# Minibinder variants against PTS lactose/cellobiose transporter subunit IIA

The target was subunit IIA of a PTS lactose/cellobiose transporter from Bacillota.

Target sequence: MSNNEYLTSISMKIIWHSGNARTKANKALDELAEHKFDRAKELMEEARNEIILAHQAQTKIIQEEASGEHYEPSLLFSHAQDTLMTIMSELNITEKLIMLFETLENKR

Starting binder sequence: SIDLEVEFELEYIDDKGSIYTAEAVILEDKKGHVQVLIDAYYEENEDADVTADDIEKGFKKFLKLLAKKILEIVKENGLDEDEIKDFLRFLSNQ

This is the structural model for those sequences.
């Protein structure tokens, strides 16, 4: 596999796993709206597992460059990194929303 | 700079009812260089017995459909097919 094909493959892995994390987080918000807090938390755990896979793929490129490997600039890879960071922020906010609404529910 | 920008969405529903989605942008700069940016994800049908093999098959089919759609848009807009042929081959061979 050429370096261009390899970087594309890694970029698509980052994008795919990040997108899957977003899907699970959105479903967790749907469950939260129905007051299903335990189910929402399970979905967020699954979302975090997807993010771990996406982050591992990004980390592999960073470690290879630190070891002397050189990759040509790639707009797709830059997009993949932006996507990962954006979706990580969405997960952080979603987790706080779940905690907040559960706290409010317990005070009722 | 960007001379042309075409956005599209592709949805594929497999035999088990799982939904695979791509949201993509095809870009052409003033020098004719073509780039494709993609966001992609799936939602498993929890009402069906979906296996890892089902998802692998669905994903491969989804990527082939995505490659076909990108090629169609590239041709329809008169864009340079050679710029993206390696990328399309990668998608189709997954």
């Amino acid at each position: 596999m050429s370096n261009n094909e390899y970087l594309t493959s890694i970029s698509m892995k980052i994008i795919w796993h990040s997108g899957n994390a977003r899907t699970k987080a959105n479903k967790a918000l749907d469950e939260l709206a129905e007051h299903k807090f335990d189910r929402a938390k399970e979905l967020m755990e699954e979302a975090r597992n997807e993010i771990i896979l996406a982050h591992q793929a990004q980390t592999k490129i960073i470690q290879e460059e630190a070891s002397g490997e050189h990759y040509e600039p790639s707009l797709l890879f830059s997009h993949a990194q932006d996507t990962l960071m954006t979706i990580m922020s969405e997960l952080n906010i979603t987790e706080k929303l779940i905690m907040l609404f559960e706290t409010l529910e317990n005070k009722r | 700079s960007i001379d042309l920008e075409v956005e599209f969405e592709l949805e594929y529903i497999d035999d088990k009812g799982s939904i695979y989605t791509a949201e993509a942008v095809i870009l052409e700069d003033k020098k004719g260089h073509v780039q494709v940016l993609i966001d992609a994800y799936y939602e498993e049908n929890e009402d069906a017995d979906v296996t890892a093999d089902d998802i692998e098959k669905g994903f491969k089919k989804f990527l082939k459909l995505l490659a076909k759609k990108i090629l169609e848009i590239v041709k329809e807009n008169g864009l340079d097919e050679d710029e993206i042929k390696d990328f399309l081959r990668f998608l189709s061979n997954q």

All structures and binding outcomes here were predicted by computation, not measured.

## Y42F

Binder Tyr42, on strand 3, lay against target Trp16 and Asn20, with a backbone hydrogen bond to Asn20. With phenylalanine there, the modelled interface deteriorated, and the starting design remained the template. Phe42 kept the Trp16 contact and the backbone bond but lost the packing against Asn20, suggesting that a polar tip suits that neighbor.

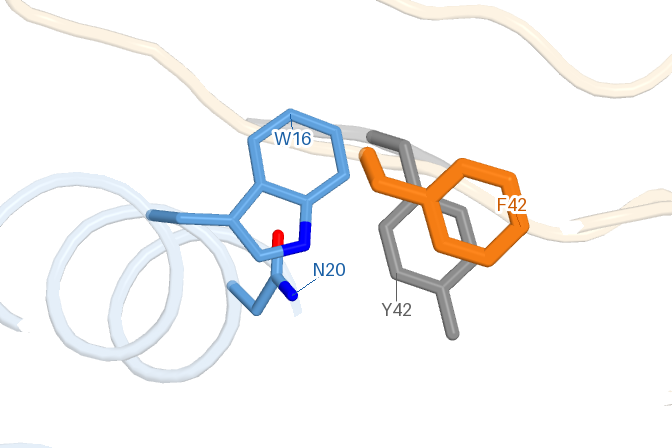
Y42F, with the old side chain in gray, the new one in orange, and target Trp16 and Asn20 in blue. These views use one predicted model apiece and draw its polar contacts as dashes; the discussion ignores those that don't recur across predictions.

## D39T+E46W

Binder Asp39, on strand 3, hydrogen-bonded to target His79, while loop residue Glu46 formed salt bridges with target Lys27 and Arg39. The predicted effect of replacing both was negative. The variant could not be placed reliably. Removing two carboxylates from their partners may explain this, though neither mutation was isolated.

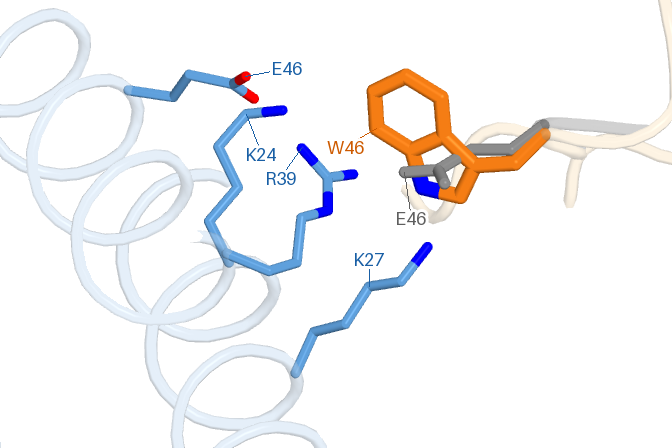
E46W superimposed on the template's pose, near target Lys24, Lys27, Arg39 and Glu46.

## E11R

Glu11, on binder strand 1, had no consistent contact with the target. Reversing its charge was predicted to be harmless, and the template stayed unchanged. Arg11 found no steady partner either, probably because it lay away from the interface.

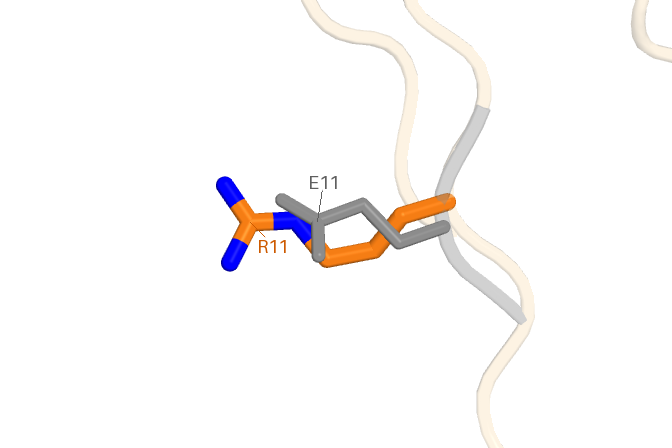
E11R, with no target residue near enough to draw.

## Y41N+Y42Q

On binder strand 3, Tyr41 covered target Gly19, and Tyr42 met target Trp16 and Asn20. Exchanging both rings for amides left the modelled interface about as good as before, and the pair was not kept. The earlier contacts survived, Asn41 hydrogen-bonded to target Thr23, and binder Glu43 gained packing and a salt bridge with target Lys27. These polar contacts may have offset the lost aromatic surface.

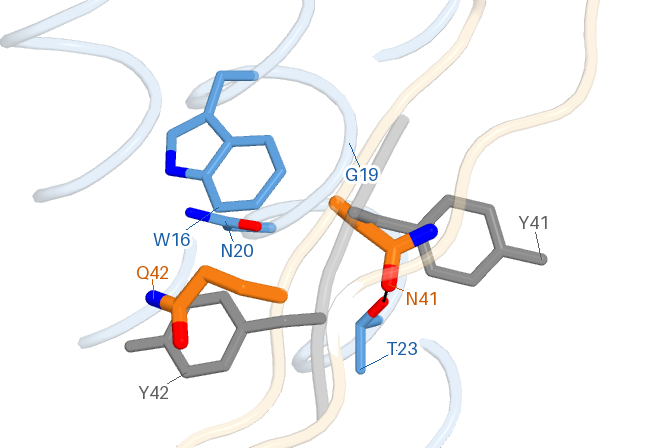
Y41N+Y42Q beside target Trp16, Gly19, Asn20 and Thr23.

## I38P

Binder Ile38, on strand 3, engaged the target only through a backbone hydrogen bond to His79. Proline was predicted to stabilize the complex, and this variant became the template. Pro38 retained the bond and nestled against target Met12 and Leu76, while binder Glu43 gained a salt bridge to target Lys27. The compact ring probably fitted this hydrophobic patch better than the branched isoleucine.

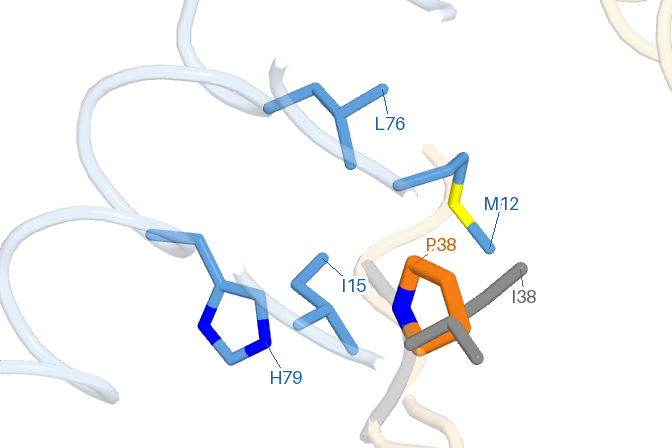
I38P among target Met12, Ile15, Leu76 and His79.

## P38I+A40D

Binder Pro38 contacted target Met12, Leu76 and His79, and Ala40, further along strand 3, touched target Trp16. Restoring isoleucine while introducing aspartate was predicted to be very harmful. No dependable binding pose emerged. The reversion gave up an earlier gain, and burying a charge beside Trp16 may have added to the cost.

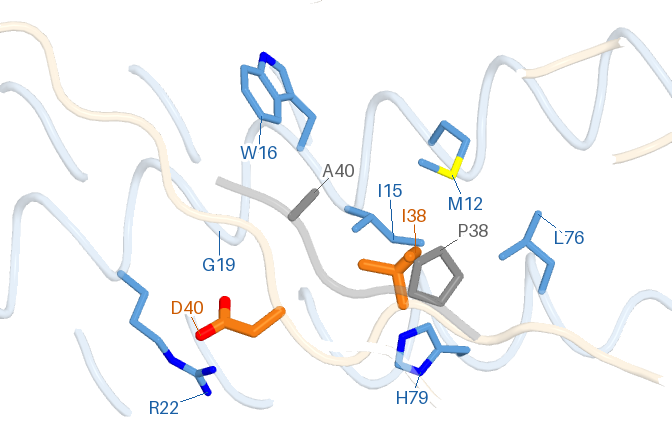
P38I+A40D overlaid on the template's pose, with target residues including Met12, Trp16, Leu76 and His79.

## F87N

Phe87, on binder helix 2, rested against target Thr8. The modelled interface deteriorated with asparagine, which only grazed target Asn4. Binder Phe62 gained contact with target Trp16, but binder Asp39, Glu43 and Glu46 lost their polar links to target Thr83, Lys27 and Arg39, respectively. The large hydrophobic ring may have helped seat the whole binder.

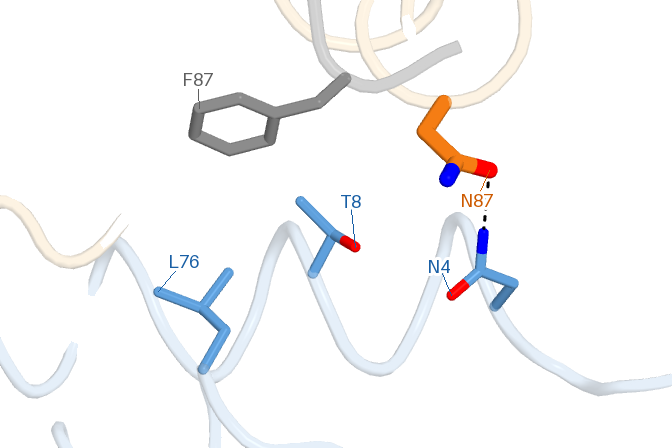
F87N near target Asn4, Thr8 and Leu76.

## Q35W+A40G

Binder Gln35 and Ala40, both on strand 3, touched target Leu75 and Trp16, respectively. Mutating them together had a strongly negative predicted effect and left the binder's placement uncertain. Tryptophan may have crowded Leu75, or glycine may have loosened the strand and removed a hydrophobic contact.

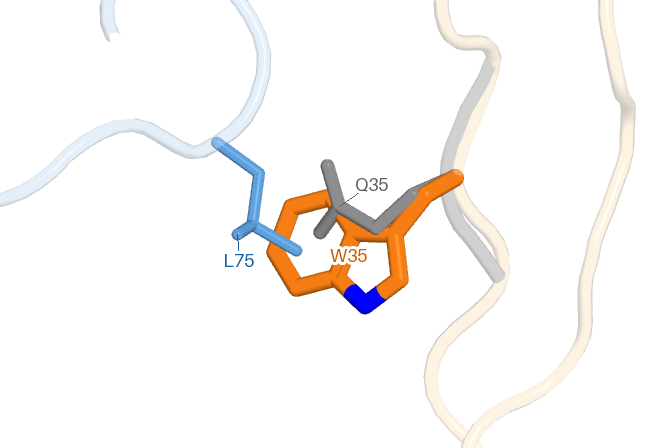
Q35W superimposed on the template's pose, beside target Leu75.

## L37H

Leu37, on binder strand 3, spanned target Leu75 and His79. Histidine was predicted to destabilize the complex greatly. It still reached His79 but lost Leu75, so the polar ring was probably a poor substitute in a contact between two leucines.

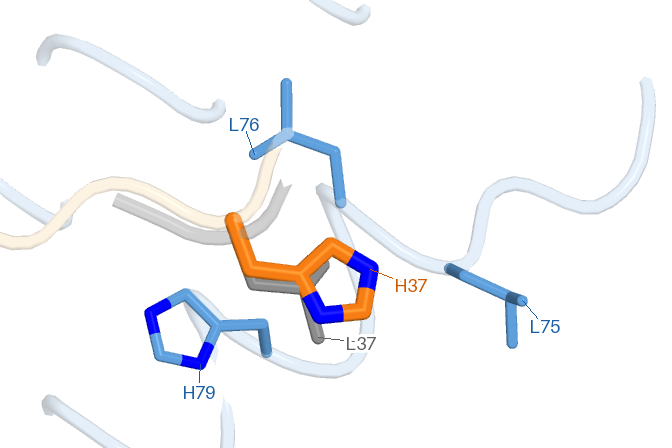
L37H with target Leu75, Leu76 and His79.

## Y20W+D39E

Binder Tyr20, on strand 2, leaned on target Trp16, and Asp39 hydrogen-bonded to target His79 and Thr83 in this template. With both side chains enlarged, the modelled interface deteriorated sharply. Trp20 still met Trp16, but Glu39 traded those hydrogen bonds for a salt bridge to target Arg22. Binder Tyr42 also lost its packing against target Asn20, and binder Glu43 its bridge to target Lys27. The longer acid may have disturbed the strand's fit, although Trp20 could share the blame.

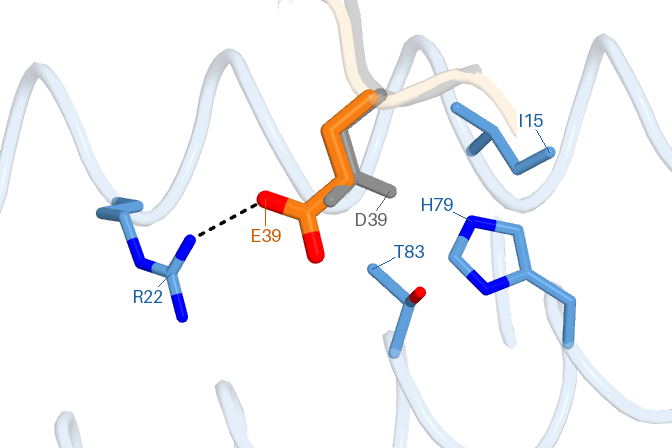
D39E among target Ile15, Arg22, His79 and Thr83.

## F90Y

Phe90, on binder helix 2, covered target Thr8, Ser9 and Met12. The predicted effect of tyrosine was neutral, so the template kept phenylalanine. Tyr90 touched the same residues, and its hydroxyl apparently added little.

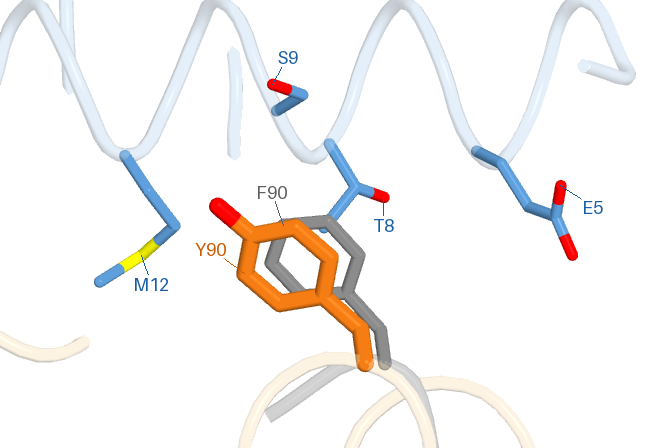
F90Y beside target Glu5, Thr8, Ser9 and Met12.

## P38W

Binder Pro38 sat against target Met12 and Leu76, with its backbone bond to His79. Tryptophan here was predicted to be severely harmful. The variant had no trustworthy pose, plausibly because an indole was too bulky to let strand 3 approach the target.

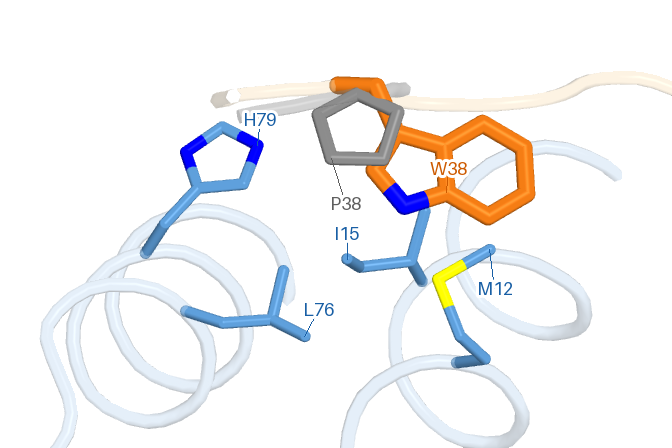
P38W overlaid on the template's pose, among target Met12, Ile15, Leu76 and His79.

## F90I

Isoleucine replaced the binder's Phe90 ring over target Thr8, Ser9 and Met12. The modelled interface held level, and the mutation was not adopted. Ile90 kept Thr8 and Ser9 but exchanged Met12 for target Glu5. Neighboring binder residues may have compensated: Leu91 took up the Met12 contact, Arg89 formed a salt bridge with Glu5, and Gln94 hydrogen-bonded to Ser9.

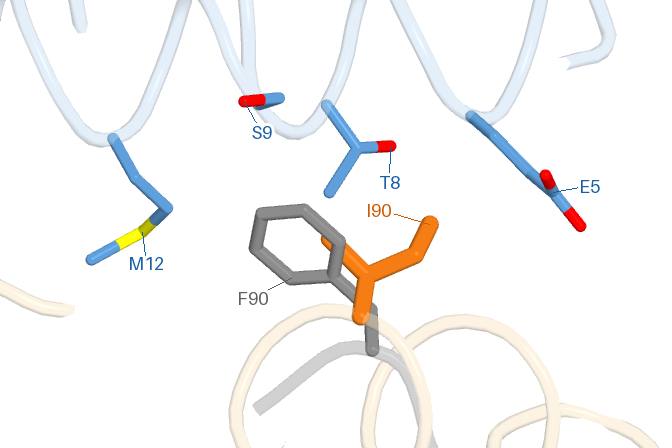
F90I near target Glu5, Thr8, Ser9 and Met12.

## A40L

Binder Ala40 offered just a methyl group to target Trp16. Leucine was predicted to be helpful and joined Pro38 in the template. It reached target Ile15 as well as Trp16, probably filling hydrophobic space that alanine had left open. Binder Tyr41 gained packing and a hydrogen bond with target Arg22, while Tyr42 lost its packing against target Asn20.

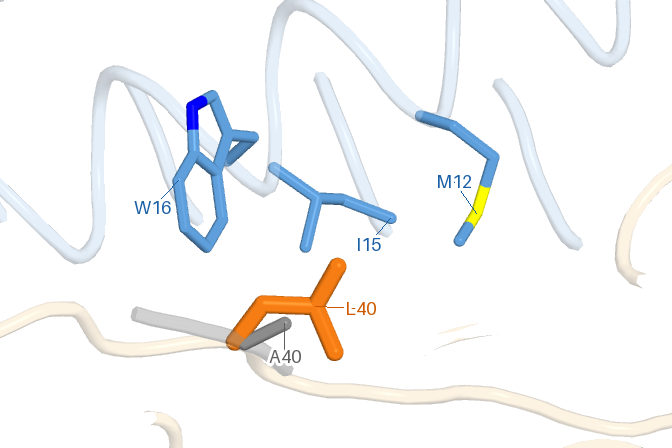
A40L with target Met12, Ile15 and Trp16.

## Y42N

Binder Tyr42 still lay against target Trp16 and made the backbone bond to Asn20. Asparagine was predicted to destabilize the complex substantially, and no reliable pose was obtained. It may have been too short to cover Trp16. The longer glutamine had been tolerated, though alongside Y41N and on an earlier template.

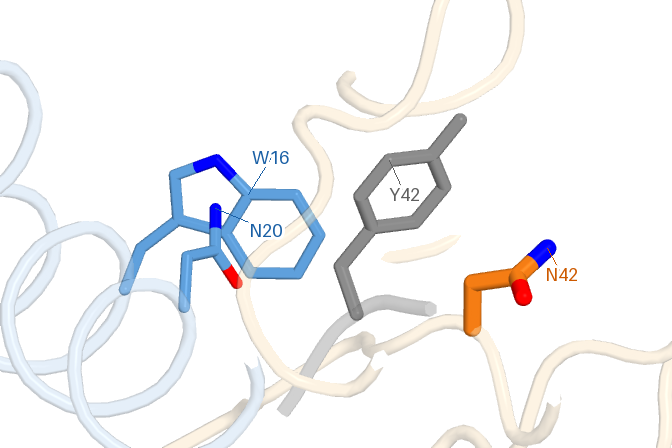
Y42N superimposed on the template's pose, beside target Trp16 and Asn20.

## F59L+F90Y

Phe59, on binder helix 1, touched target Trp16, while binder Phe90 covered target Thr8, Ser9 and Met12. The modelled interface improved, and both mutations entered the template. Leu59 and Tyr90 kept the same partners, so the contacts did not explain the gain. F90Y alone had been neutral on an earlier template, hinting at Leu59 or the combination, but F59L was never tested alone.

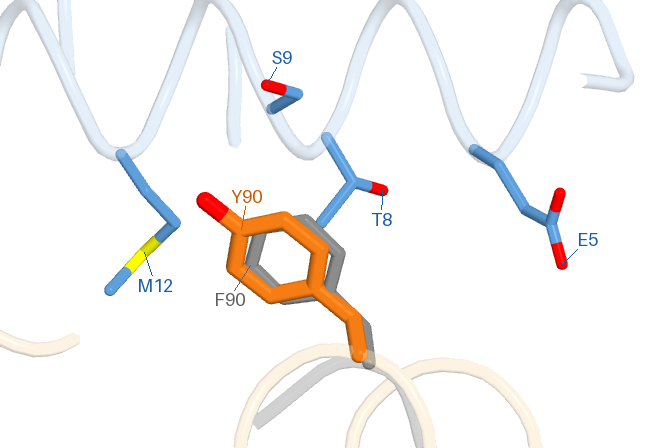
F90Y, from the F59L+F90Y variant, with target Glu5, Thr8, Ser9 and Met12.

## P38Y

In this template, binder Pro38 met target Met12 and Ile15 and retained the backbone bond to His79. The predicted effect of tyrosine was strongly negative. As with tryptophan, the binder could not be positioned with confidence, again suggesting too little room for an aromatic side chain.

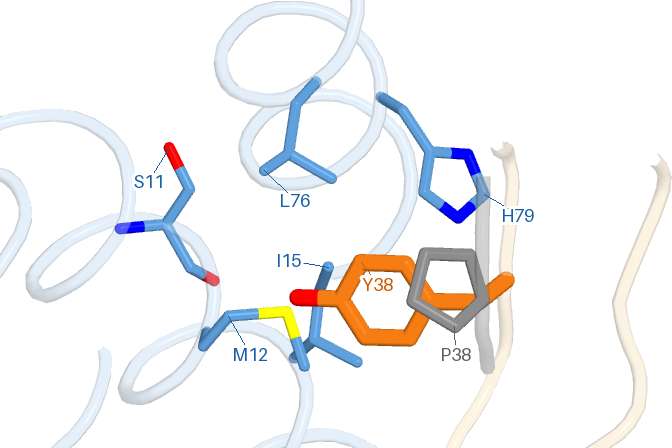
P38Y overlaid on the template's pose, near target Ser11, Met12, Ile15, Leu76 and His79.

## I38P+A40L+F59L+F90Y

The best design of the series carried these four mutations. Its modelled interface was confidently placed and much improved over the start.

Final binder sequence: SIDLEVEFELEYIDDKGSIYTAEAVILEDKKGHVQVLPDLYYEENEDADVTADDIEKGLKKFLKLLAKKILEIVKENGLDEDEIKDFLRYLSNQ

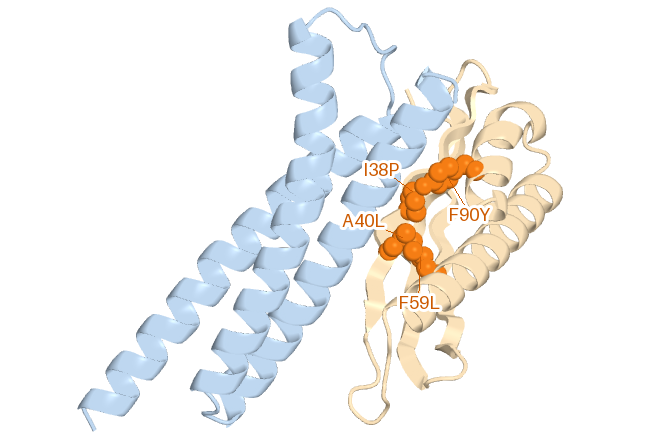
The final complex, with the target in pale blue, the binder in pale orange and the mutated side chains as orange spheres.

The predictions favored a binder that laid strand 3 across the target's helices, with closely fitted hydrophobic side chains at the center. These were leucine at binder position 37 against target Leu75, Leu76 and His79, compact proline at 38 against Met12 and Ile15, and leucine at 40 against Ile15 and Trp16. Binder Tyr20, Tyr42 and Leu59 also surrounded target Trp16, with position 42 apparently needing both reach and a polar tip. On helix 2, phenylalanine was preferred to asparagine at 87, whereas 90 accepted phenylalanine, tyrosine or isoleucine.

Around this center, the favored design kept backbone bonds to target His79 and Asn20. It also paired binder Asp39 with His79, Tyr41 with target Arg22, and the acids at 43 and 46 with the target's basic Lys27 and Arg39 patch.

The predictions argued against large aromatics at binder position 38, histidine at 37, asparagine at 42 or 87, and phenylalanine at 42. Aspartate or glycine at 40, tryptophan at 20, 35 or 46, and replacements for Asp39 also looked unfavorable, though that evidence came only from paired mutations.